Engineer: The target is a DUF6596 domain-containing protein from Actinomycetes.

Target sequence: ARVAAGADGELVPLEEQDRTRWDTGEITEGTRLLETALRRRQPGPYQVQAAIAACHATAARPADTDWAQIAGLYGELRKFVPSAVVELNRAVAVGMADGPLAGLALLDELDLAGYHLLPATRADFLRRLGRTAEAAEWYAKARDLAPTDAERAYLTRRISEVVSVPGEPVRRSGEPRSPEERP

Starting minibinder: LLYLLYVLSSDDPSAKRKALEFVEKFEKNPDFRKKVTKEEKEENESEESDEIIEEHLKIAKKFIKIVLKRQLQ

The two are predicted to dock like this:
């Protein structure tokens, strides 16, 4: 196999090196193009959406995702596109940044009754809170609205997972706990 | 584009695989790119030119592809 010496004399397989550098190079190029476009005084909705995608891509791990920044960018996007779907996406980011109760509060204000991702998102936040019976009910509502067999199958699996949680804790005998107690 | 951004937060692997197929088609097929660009312009009621919209859709979808590939490995 072909190898090449790095700057410090370390041998690195070219194939692994190429894949790693390909991903980094594409992120660097995309970031540079976006920064050039954003230098305009008032960027448009597409630049804001590209910036949101960049936040996801530049996180080294999922845990490094800057959900607070993403939530702020959806707040800016809302000024161009005042849409309940934008607000749904913002609620996801707020729920990840500030905890699922904050996300649920935003979902309660949305008028998206026919859109299966609203009840699906509500169910996800309820699951993170350990309110698994409620999560199952909302996953079932999402499944009833879902447009494809693949989405319905996923939601069916989620329902099975939350109803099969072993020894579900007695939540009402104590106070709700802080978000760090969630899975 | 909003749906694709939602999918990055989802745990549904079938949604992620379909999103990746969509993004790859967008990269490879100029007629599909023009169709998607027109639909995005209409949905967002944007006054930007088609060229600017398409450019930023390419940037966003490139990032989305990178994230989806990481998530699906």
């Amino acid at each position: 196999a072909r190898v090449a010496a790095g700057a410090d004399g370390e041998l690195v397989p070219l194939e692994e090196q190429d894949r790693t550098r390909w991903d980094t190079g594409e992120i660097t190029e995309g970031t540079r193009l976006l920064e050039t476009a954003l230098r305009r005084r008032q960027p448009g909705p597409y630049q804001v959406q590209a910036a949101i995608a960049a936040c996801h891509a530049t996180a080294a791990r999922p845990a490094d995702t800057d959900w607070a920044q993403i939530a702020g960018l959806y707040g800016e996007l809302r000024k161009f596109v005042p849409s309940a779907v934008v607000e749904l996406n913002r609620a996801v980011a707020v729920g990840m940044a500030d905890g699922p109760l904050a996300g649920l509060a935003l979902l309660d204000e949305l008028d998206l009754a026919g859109y299966h991702l609203l009840p699906a998102t509500r169910a996800d936040f309820l699951r993170r809170l350990g309110r698994t019976a409620e999560a199952a009910e909302w996953y079932a509502k999402a499944r009833d609205l879902a447009p494809t067999d693949a989405e319905r199958a996923y939601l069916t699996r989620r329902i099975s997972e939350v109803v099969s949680v072993p020894g579900e804790p007695v939540r009402r005998s104590g106070e709700p706990r802080s978000p760090e107690e969630r899975p | 584009l909003l749906y694709l951004l939602y999918v990055l937060s989802s745990d549904d692997p079938s949604a992620k695989r379909k999103a990746l197929e969509f993004v790859e088609k967008f990269e490879k097929n100029p007629d599909f790119r023009k169709k998607v660009t027109k639909e995005e312009k209409e949905e967002n009621e944007s006054e930007e030119s088609d060229e600017i919209i398409e450019e930023h859709l390419k940037i966003a979808k490139k990032f989305i592809k990178i994230v989806l590939k990481r998530q699906l490995q």

Analyst: All structures and changes in binding here are predictions, not measurements.

Engineer: What do Ala60Pro and Phe63Trp do in the binder's fourth helix?

Analyst: The mutant scores far below the starting design, with no reliable pose. Ala60 rested on target Ala50, and Phe63 lay against target Ile27, Gly30, Ala53, Ala54 and Ala57. Proline may disrupt the helix, or tryptophan may be too bulky.

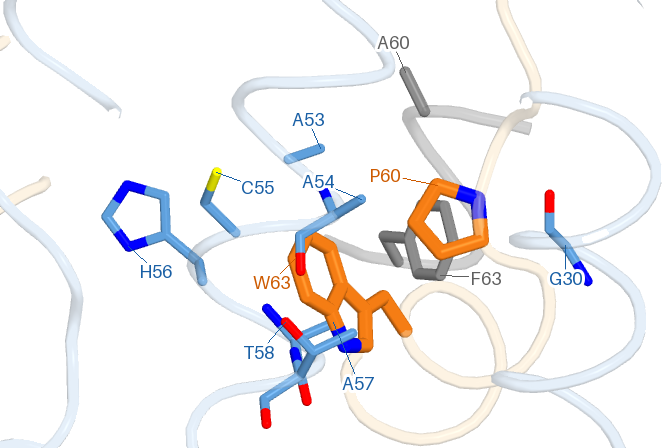
Phe63Trp and Ala60Pro overlaid on the earlier pose near target Gly30 and Ala54, with old side chains gray, new ones orange and target residues blue. These views use one predicted model apiece and draw its polar contacts as dashes; the text counts only contacts that most of the models share.

Engineer: And Thr37Val, in helix three, with Ala60Leu?

Analyst: That underperforms in silico. Position 37 makes no lasting contact either way. Leu60 reaches target Gln49 as well as Ala50, but binder Glu40 and Asn44 lose their hydrogen bonds to target Tyr46, perhaps because the bulk displaces them.

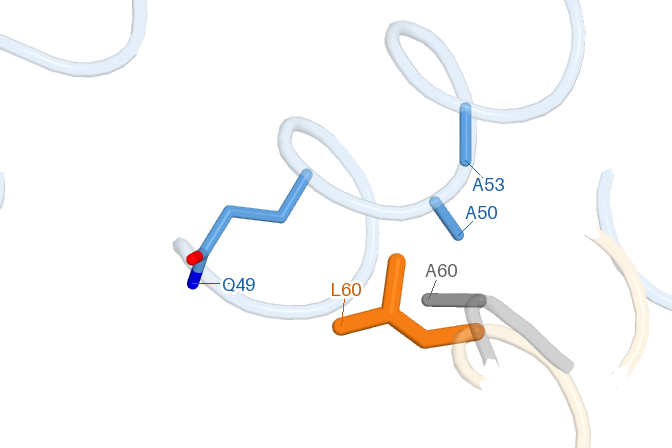
Ala60Leu beside target Gln49, Ala50 and Ala53.

Engineer: What about Ile59Val and Val67Asn, both in helix four?

Analyst: They are expected to reduce affinity sharply. Val59 keeps target Leu33 and adds Gly30, while Asn67 keeps target His56 but leaves Ala57. Weaker nonpolar packing could be responsible.

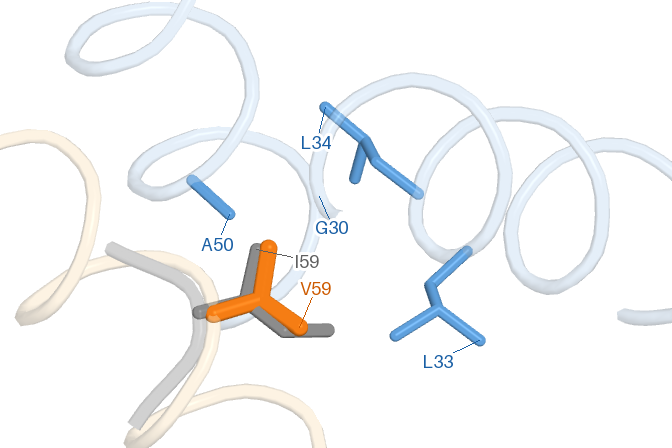
Ile59Val near target Gly30, Leu33 and Leu34.

Engineer: Lys18Glu in helix two, with Ile64Leu in helix four?

Analyst: This scores below the starting design. Glu18 grazes target Ala150, where lysine had no steady partner, and either residue at 64 only brushes target Ala53. These contacts don't explain the drop.

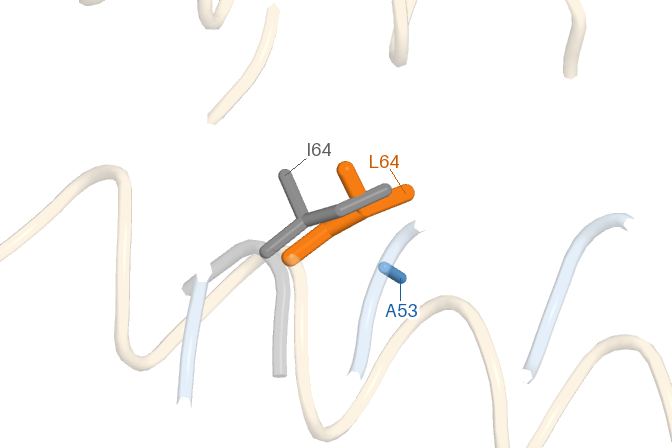
Ile64Leu beside target Ala53.

Engineer: Leu5Asn in helix one, plus Ile59Phe?

Analyst: The pair is predicted to be severely damaging. Leu5 nestled among target Gln49, Ile52 and Ala53. Asparagine bonds to the Gln49 backbone and keeps Ile52 but loses Ala53, probably a poor trade on a largely nonpolar patch. Phe59 still meets target Leu33, though its bulk may also matter.

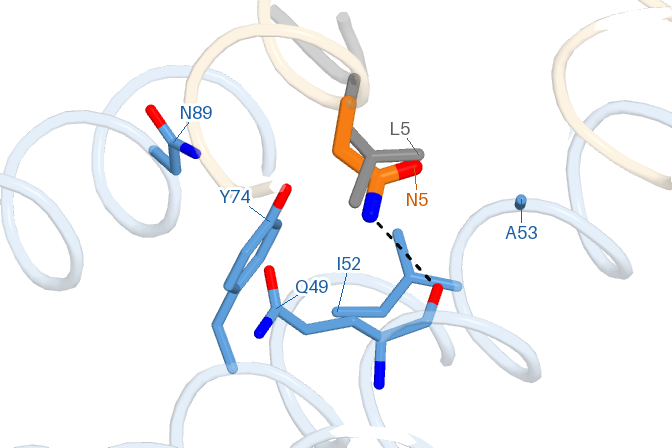
Leu5Asn among target Gln49, Ile52 and Ala53.

Engineer: How about Ser46Val, in a loop, and Val67Thr?

Analyst: They are predicted to be tolerated, without gain, so the starting sequence remains the working design. Val46 adds target Pro45 to its Tyr46 contact. Thr67 stays against target His56 and hydrogen-bonds to the Ala57 backbone. Unlike asparagine, threonine preserves valine's branched shape, which may help.

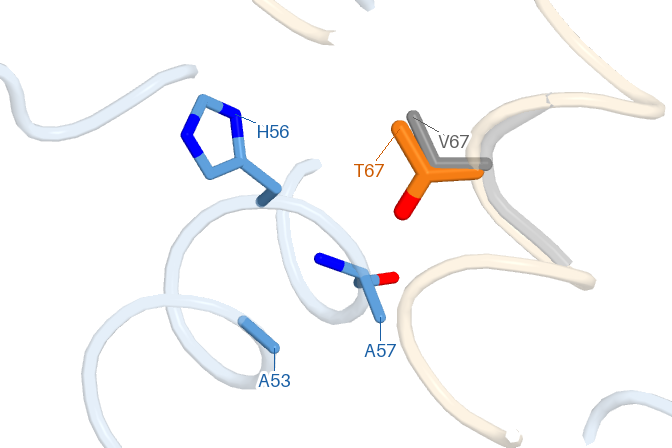
Val67Thr next to target His56 and Ala57.

Engineer: Ser9Met in helix one, with His56Asp in helix four?

Analyst: This outperforms the working design in silico and replaces it. Ser9 hardly reached the target, whereas Met9 lies against target Trp67, Asn89 and Val92, plausibly filling a hollow. Asp56 gives up target Ala37 but retains Tyr46 and Gln47. Either mutation could carry the gain.

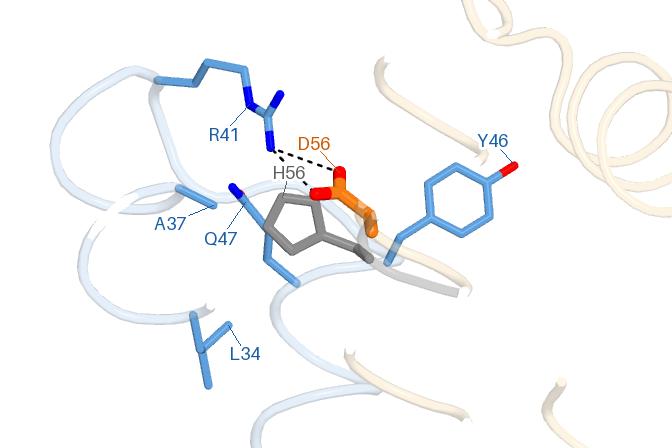
His56Asp near target Arg41, Tyr46 and Gln47.

Engineer: What of Ile66Met and Arg70Asn, late in helix four?

Analyst: The mutant scores far below the working design and binds in a different predicted pose. Arg70 formed a salt bridge with target Asp23 and hydrogen bonds to the backbone of Ala57 and Ala59. The shorter asparagine instead bonds to target Trp22, Asp23's backbone and Glu26, while Met66 loses target Asp23. Arginine's reach and charge may anchor this end.

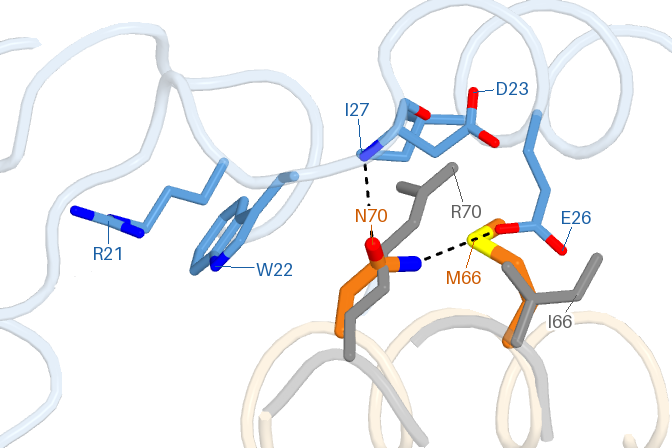
Arg70Asn and Ile66Met near target Trp22, Asp23 and Glu26, with the old binder overlaid on the new pose.

Engineer: Glu48Gln, in the loop before helix four, and Ile53Trp, within that helix?

Analyst: Together they are expected to reduce affinity. Gln48 skims target Arg41, where glutamate had no stable contact, and Trp53 meets target Tyr46 as isoleucine did. The contacts offer no clear cause.

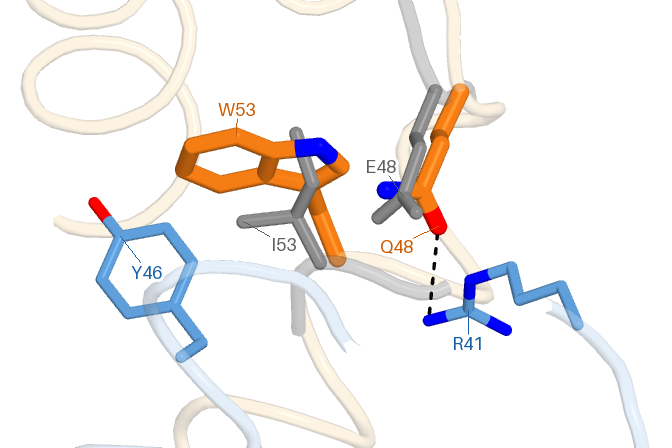
Ile53Trp and Glu48Gln near target Arg41 and Tyr46.

Engineer: And Glu48Gln with Leu1Met, at the binder's N-terminus?

Analyst: That combination is predicted to be advantageous and becomes the working design. Met1 keeps leucine's contact with target Gln49, Gln48 lightly touches target Gln42 and Gly44 through Tyr46, and binder Met9 gains target His56. Credit can't be divided, but the result suggests Trp53 was the previous mutant's liability.

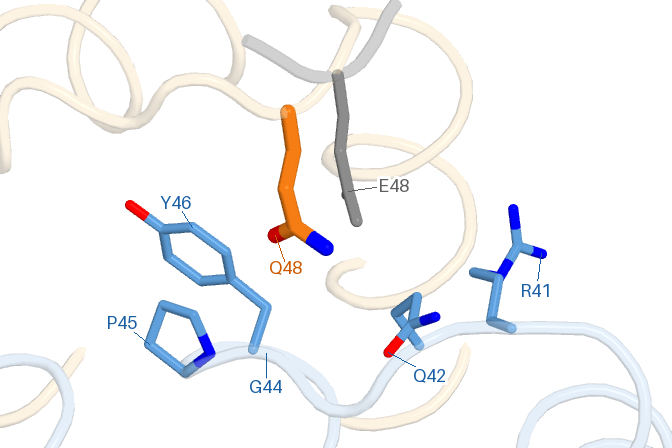
Glu48Gln alongside target Gln42, Gly44, Pro45 and Tyr46.

Engineer: Asp11Ile, in the loop after helix one, with Ile53Val?

Analyst: These underperform badly in silico. Asp11 formed salt bridges with target Arg127 and Arg158, which isoleucine cannot do; it merely grazes target Tyr154. Binder Asp12 also ends up near the like-charged target Glu151. Val53 still meets target Tyr46, so the lost charge is the likelier cause.

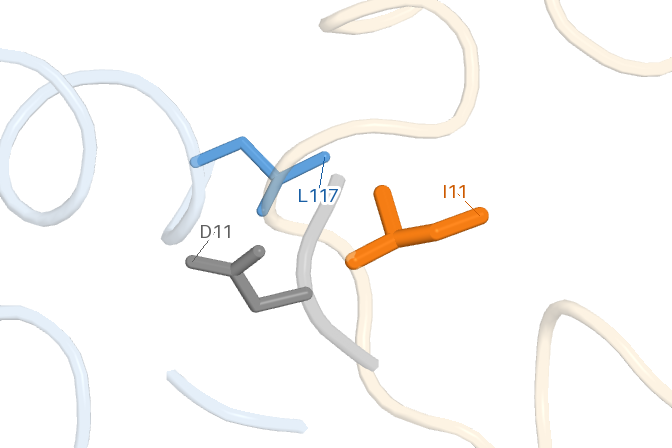
Asp11Ile with target Leu117, the old binder overlaid on the new pose.

Engineer: What happens with Tyr3Thr and Tyr6Val in helix one?

Analyst: The mutant scores below the working design. Thr3 loses target Leu117. Tyr6 lay against target Leu88, Asn89, Val92 and Leu117 and hydrogen-bonded to Thr121, whereas valine makes only glancing contacts. Binder Leu2 also loses its backbone bond to target Asn89. The smaller side chains probably leave this surface underfilled.

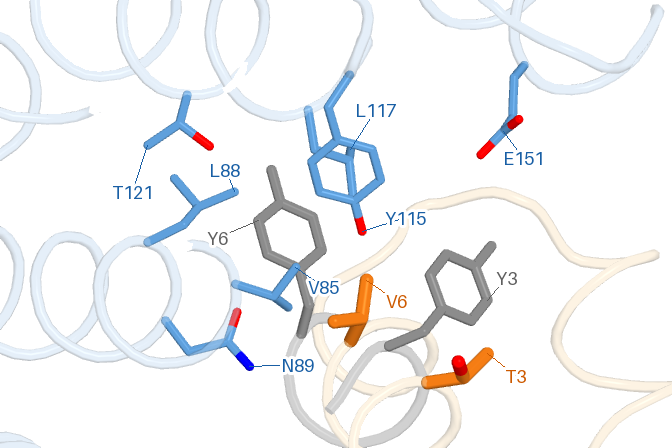
Tyr6Val and Tyr3Thr near target Leu88, Leu117 and Thr121.

Engineer: Ile53Thr together with Phe63Tyr?

Analyst: That is predicted to be damaging. Tyr63 keeps the ring's contacts and adds hydrogen bonds to target Gly30 and Thr31. However, Thr53 lets go of target Tyr46, and binder Lys62 loses its salt bridge to target Glu26. Extra hydrogen bonds apparently don't compensate.

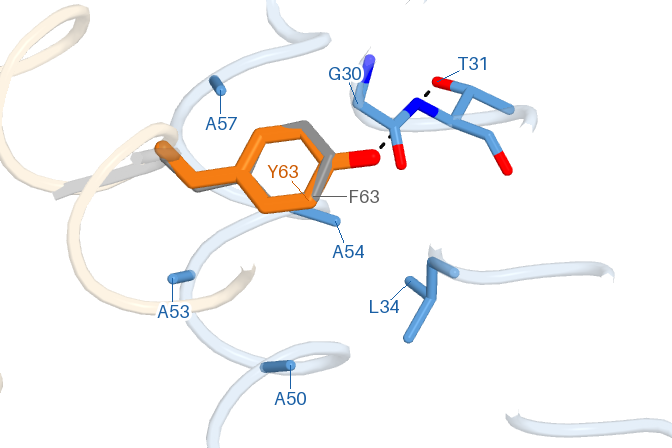
Phe63Tyr among target Gly30, Thr31, Ala54 and Ala57.

Engineer: Lys18His, with Ile52Val in helix four?

Analyst: It scores about level, and the working design stays. Position 18 trades a faint touch on target Thr148 for one on Ala150. Val52 leaves target Arg41 and just skims Arg40 and Gln42. Both positions appear peripheral.

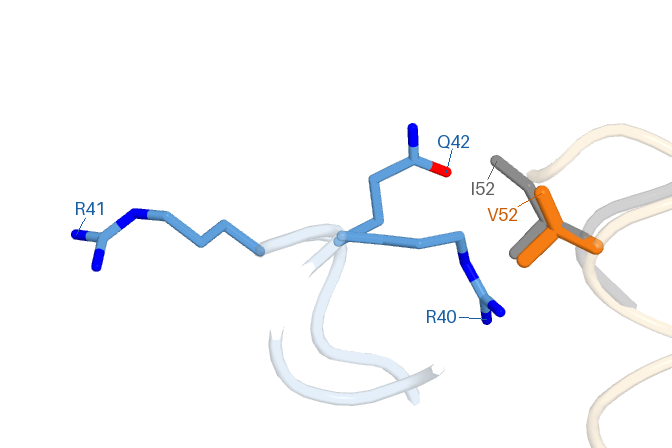
Ile52Val near target Arg40, Arg41 and Gln42.

Engineer: Asp11Tyr, and Glu55Tyr in helix four?

Analyst: A large reduction in affinity is expected, and the pose shifts. Tyr11 meets target Tyr154 but forfeits the bridges to Arg127 and Arg158. Tyr55 swaps a salt bridge with target Arg41 for contacts with Leu33 and Ala37. Aromatic packing seems a poor substitute for charge pairing here.

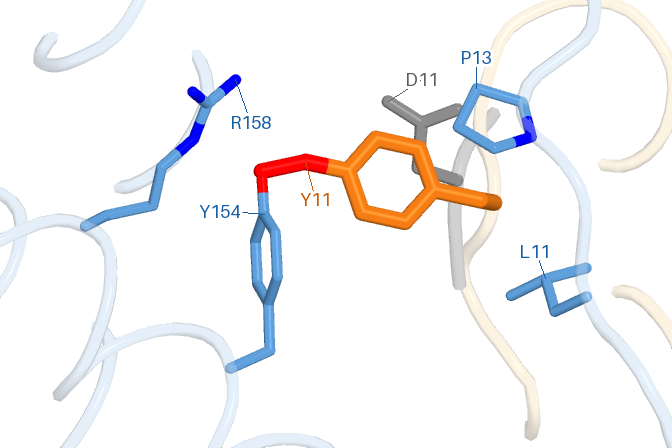
Asp11Tyr near target Tyr154 and Arg158, with the old binder overlaid on the new pose.

Engineer: How do Ile53Phe and Arg70Glu fare?

Analyst: They underperform the working design in silico. Phe53 maintains contact with target Tyr46, but Glu70 loses all of arginine's steady contacts. A negative side chain probably suits neither target Asp23 nor the backbone oxygens nearby.

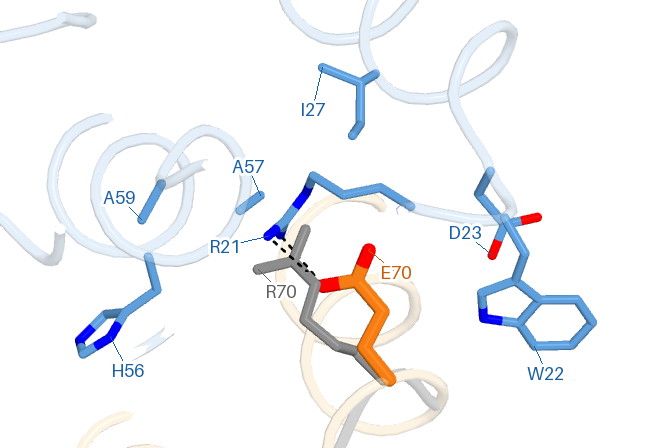
Arg70Glu near target Asp23, Ala57 and Ala59.

Engineer: Glu55Ala with Lys69Arg, also in helix four?

Analyst: The pair is predicted to be neutral and isn't carried forward. Arg69 leans on target Trp22 as lysine did. Ala55 loses the bridge to target Arg41, which therefore looks dispensable. That points to Tyr11, or Tyr55's bulk, as the trouble in the double tyrosine mutant.

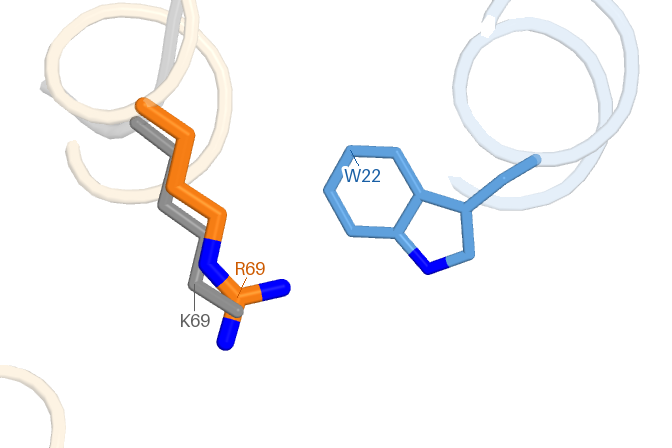
Lys69Arg beside target Trp22.

Engineer: Which design comes out best overall?

Analyst: The one carrying Leu1Met, Ser9Met, Glu48Gln and His56Asp. It scores above the start, with a confidently predicted interface in which Asp56 also pairs with target Arg41.

Final sequence: MLYLLYVLMSDDPSAKRKALEFVEKFEKNPDFRKKVTKEEKEENESEQSDEIIEEDLKIAKKFIKIVLKRQLQ

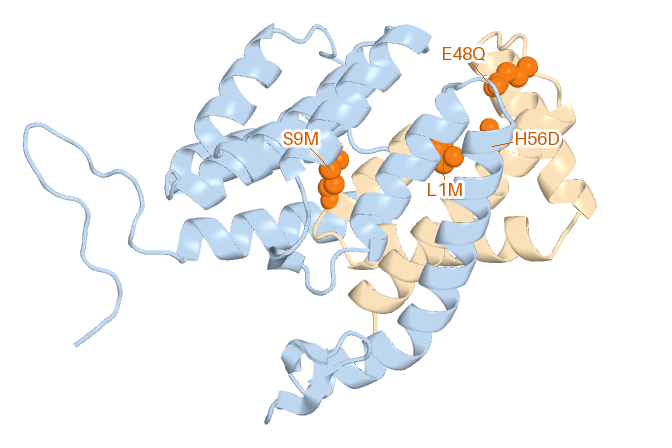
The final complex, with the target pale blue, the binder pale orange and the changed side chains as orange spheres.

Engineer: So what does this target want from a binder?

Analyst: Mutations came in pairs, so individual roles are inferred. In helix one, the predictions favor nonpolar Leu2 against target Val85 and Val86, Leu5 against Ile52 and Ala53, tyrosines at 3 and 6 around Leu117, and a long nonpolar residue like Met9 reaching Trp67 and Val92.

In helix four, they favor Ile53 on target Tyr46, Ile59 on Leu33, a small Ala60 on Ala50, Phe63 over the glycine and alanine patch, and valine or threonine at 67. Charge appears to secure the ends: binder Asp11 for target Arg127 and Arg158, and binder Arg70 for target Asp23. Positions 52, 55 and 69 look more forgiving.

The predictions argue against removing those anchoring charges, shrinking the tyrosines, putting proline or extra bulk at 60 and 63, or trading snug nonpolar contacts for hydrogen bonds.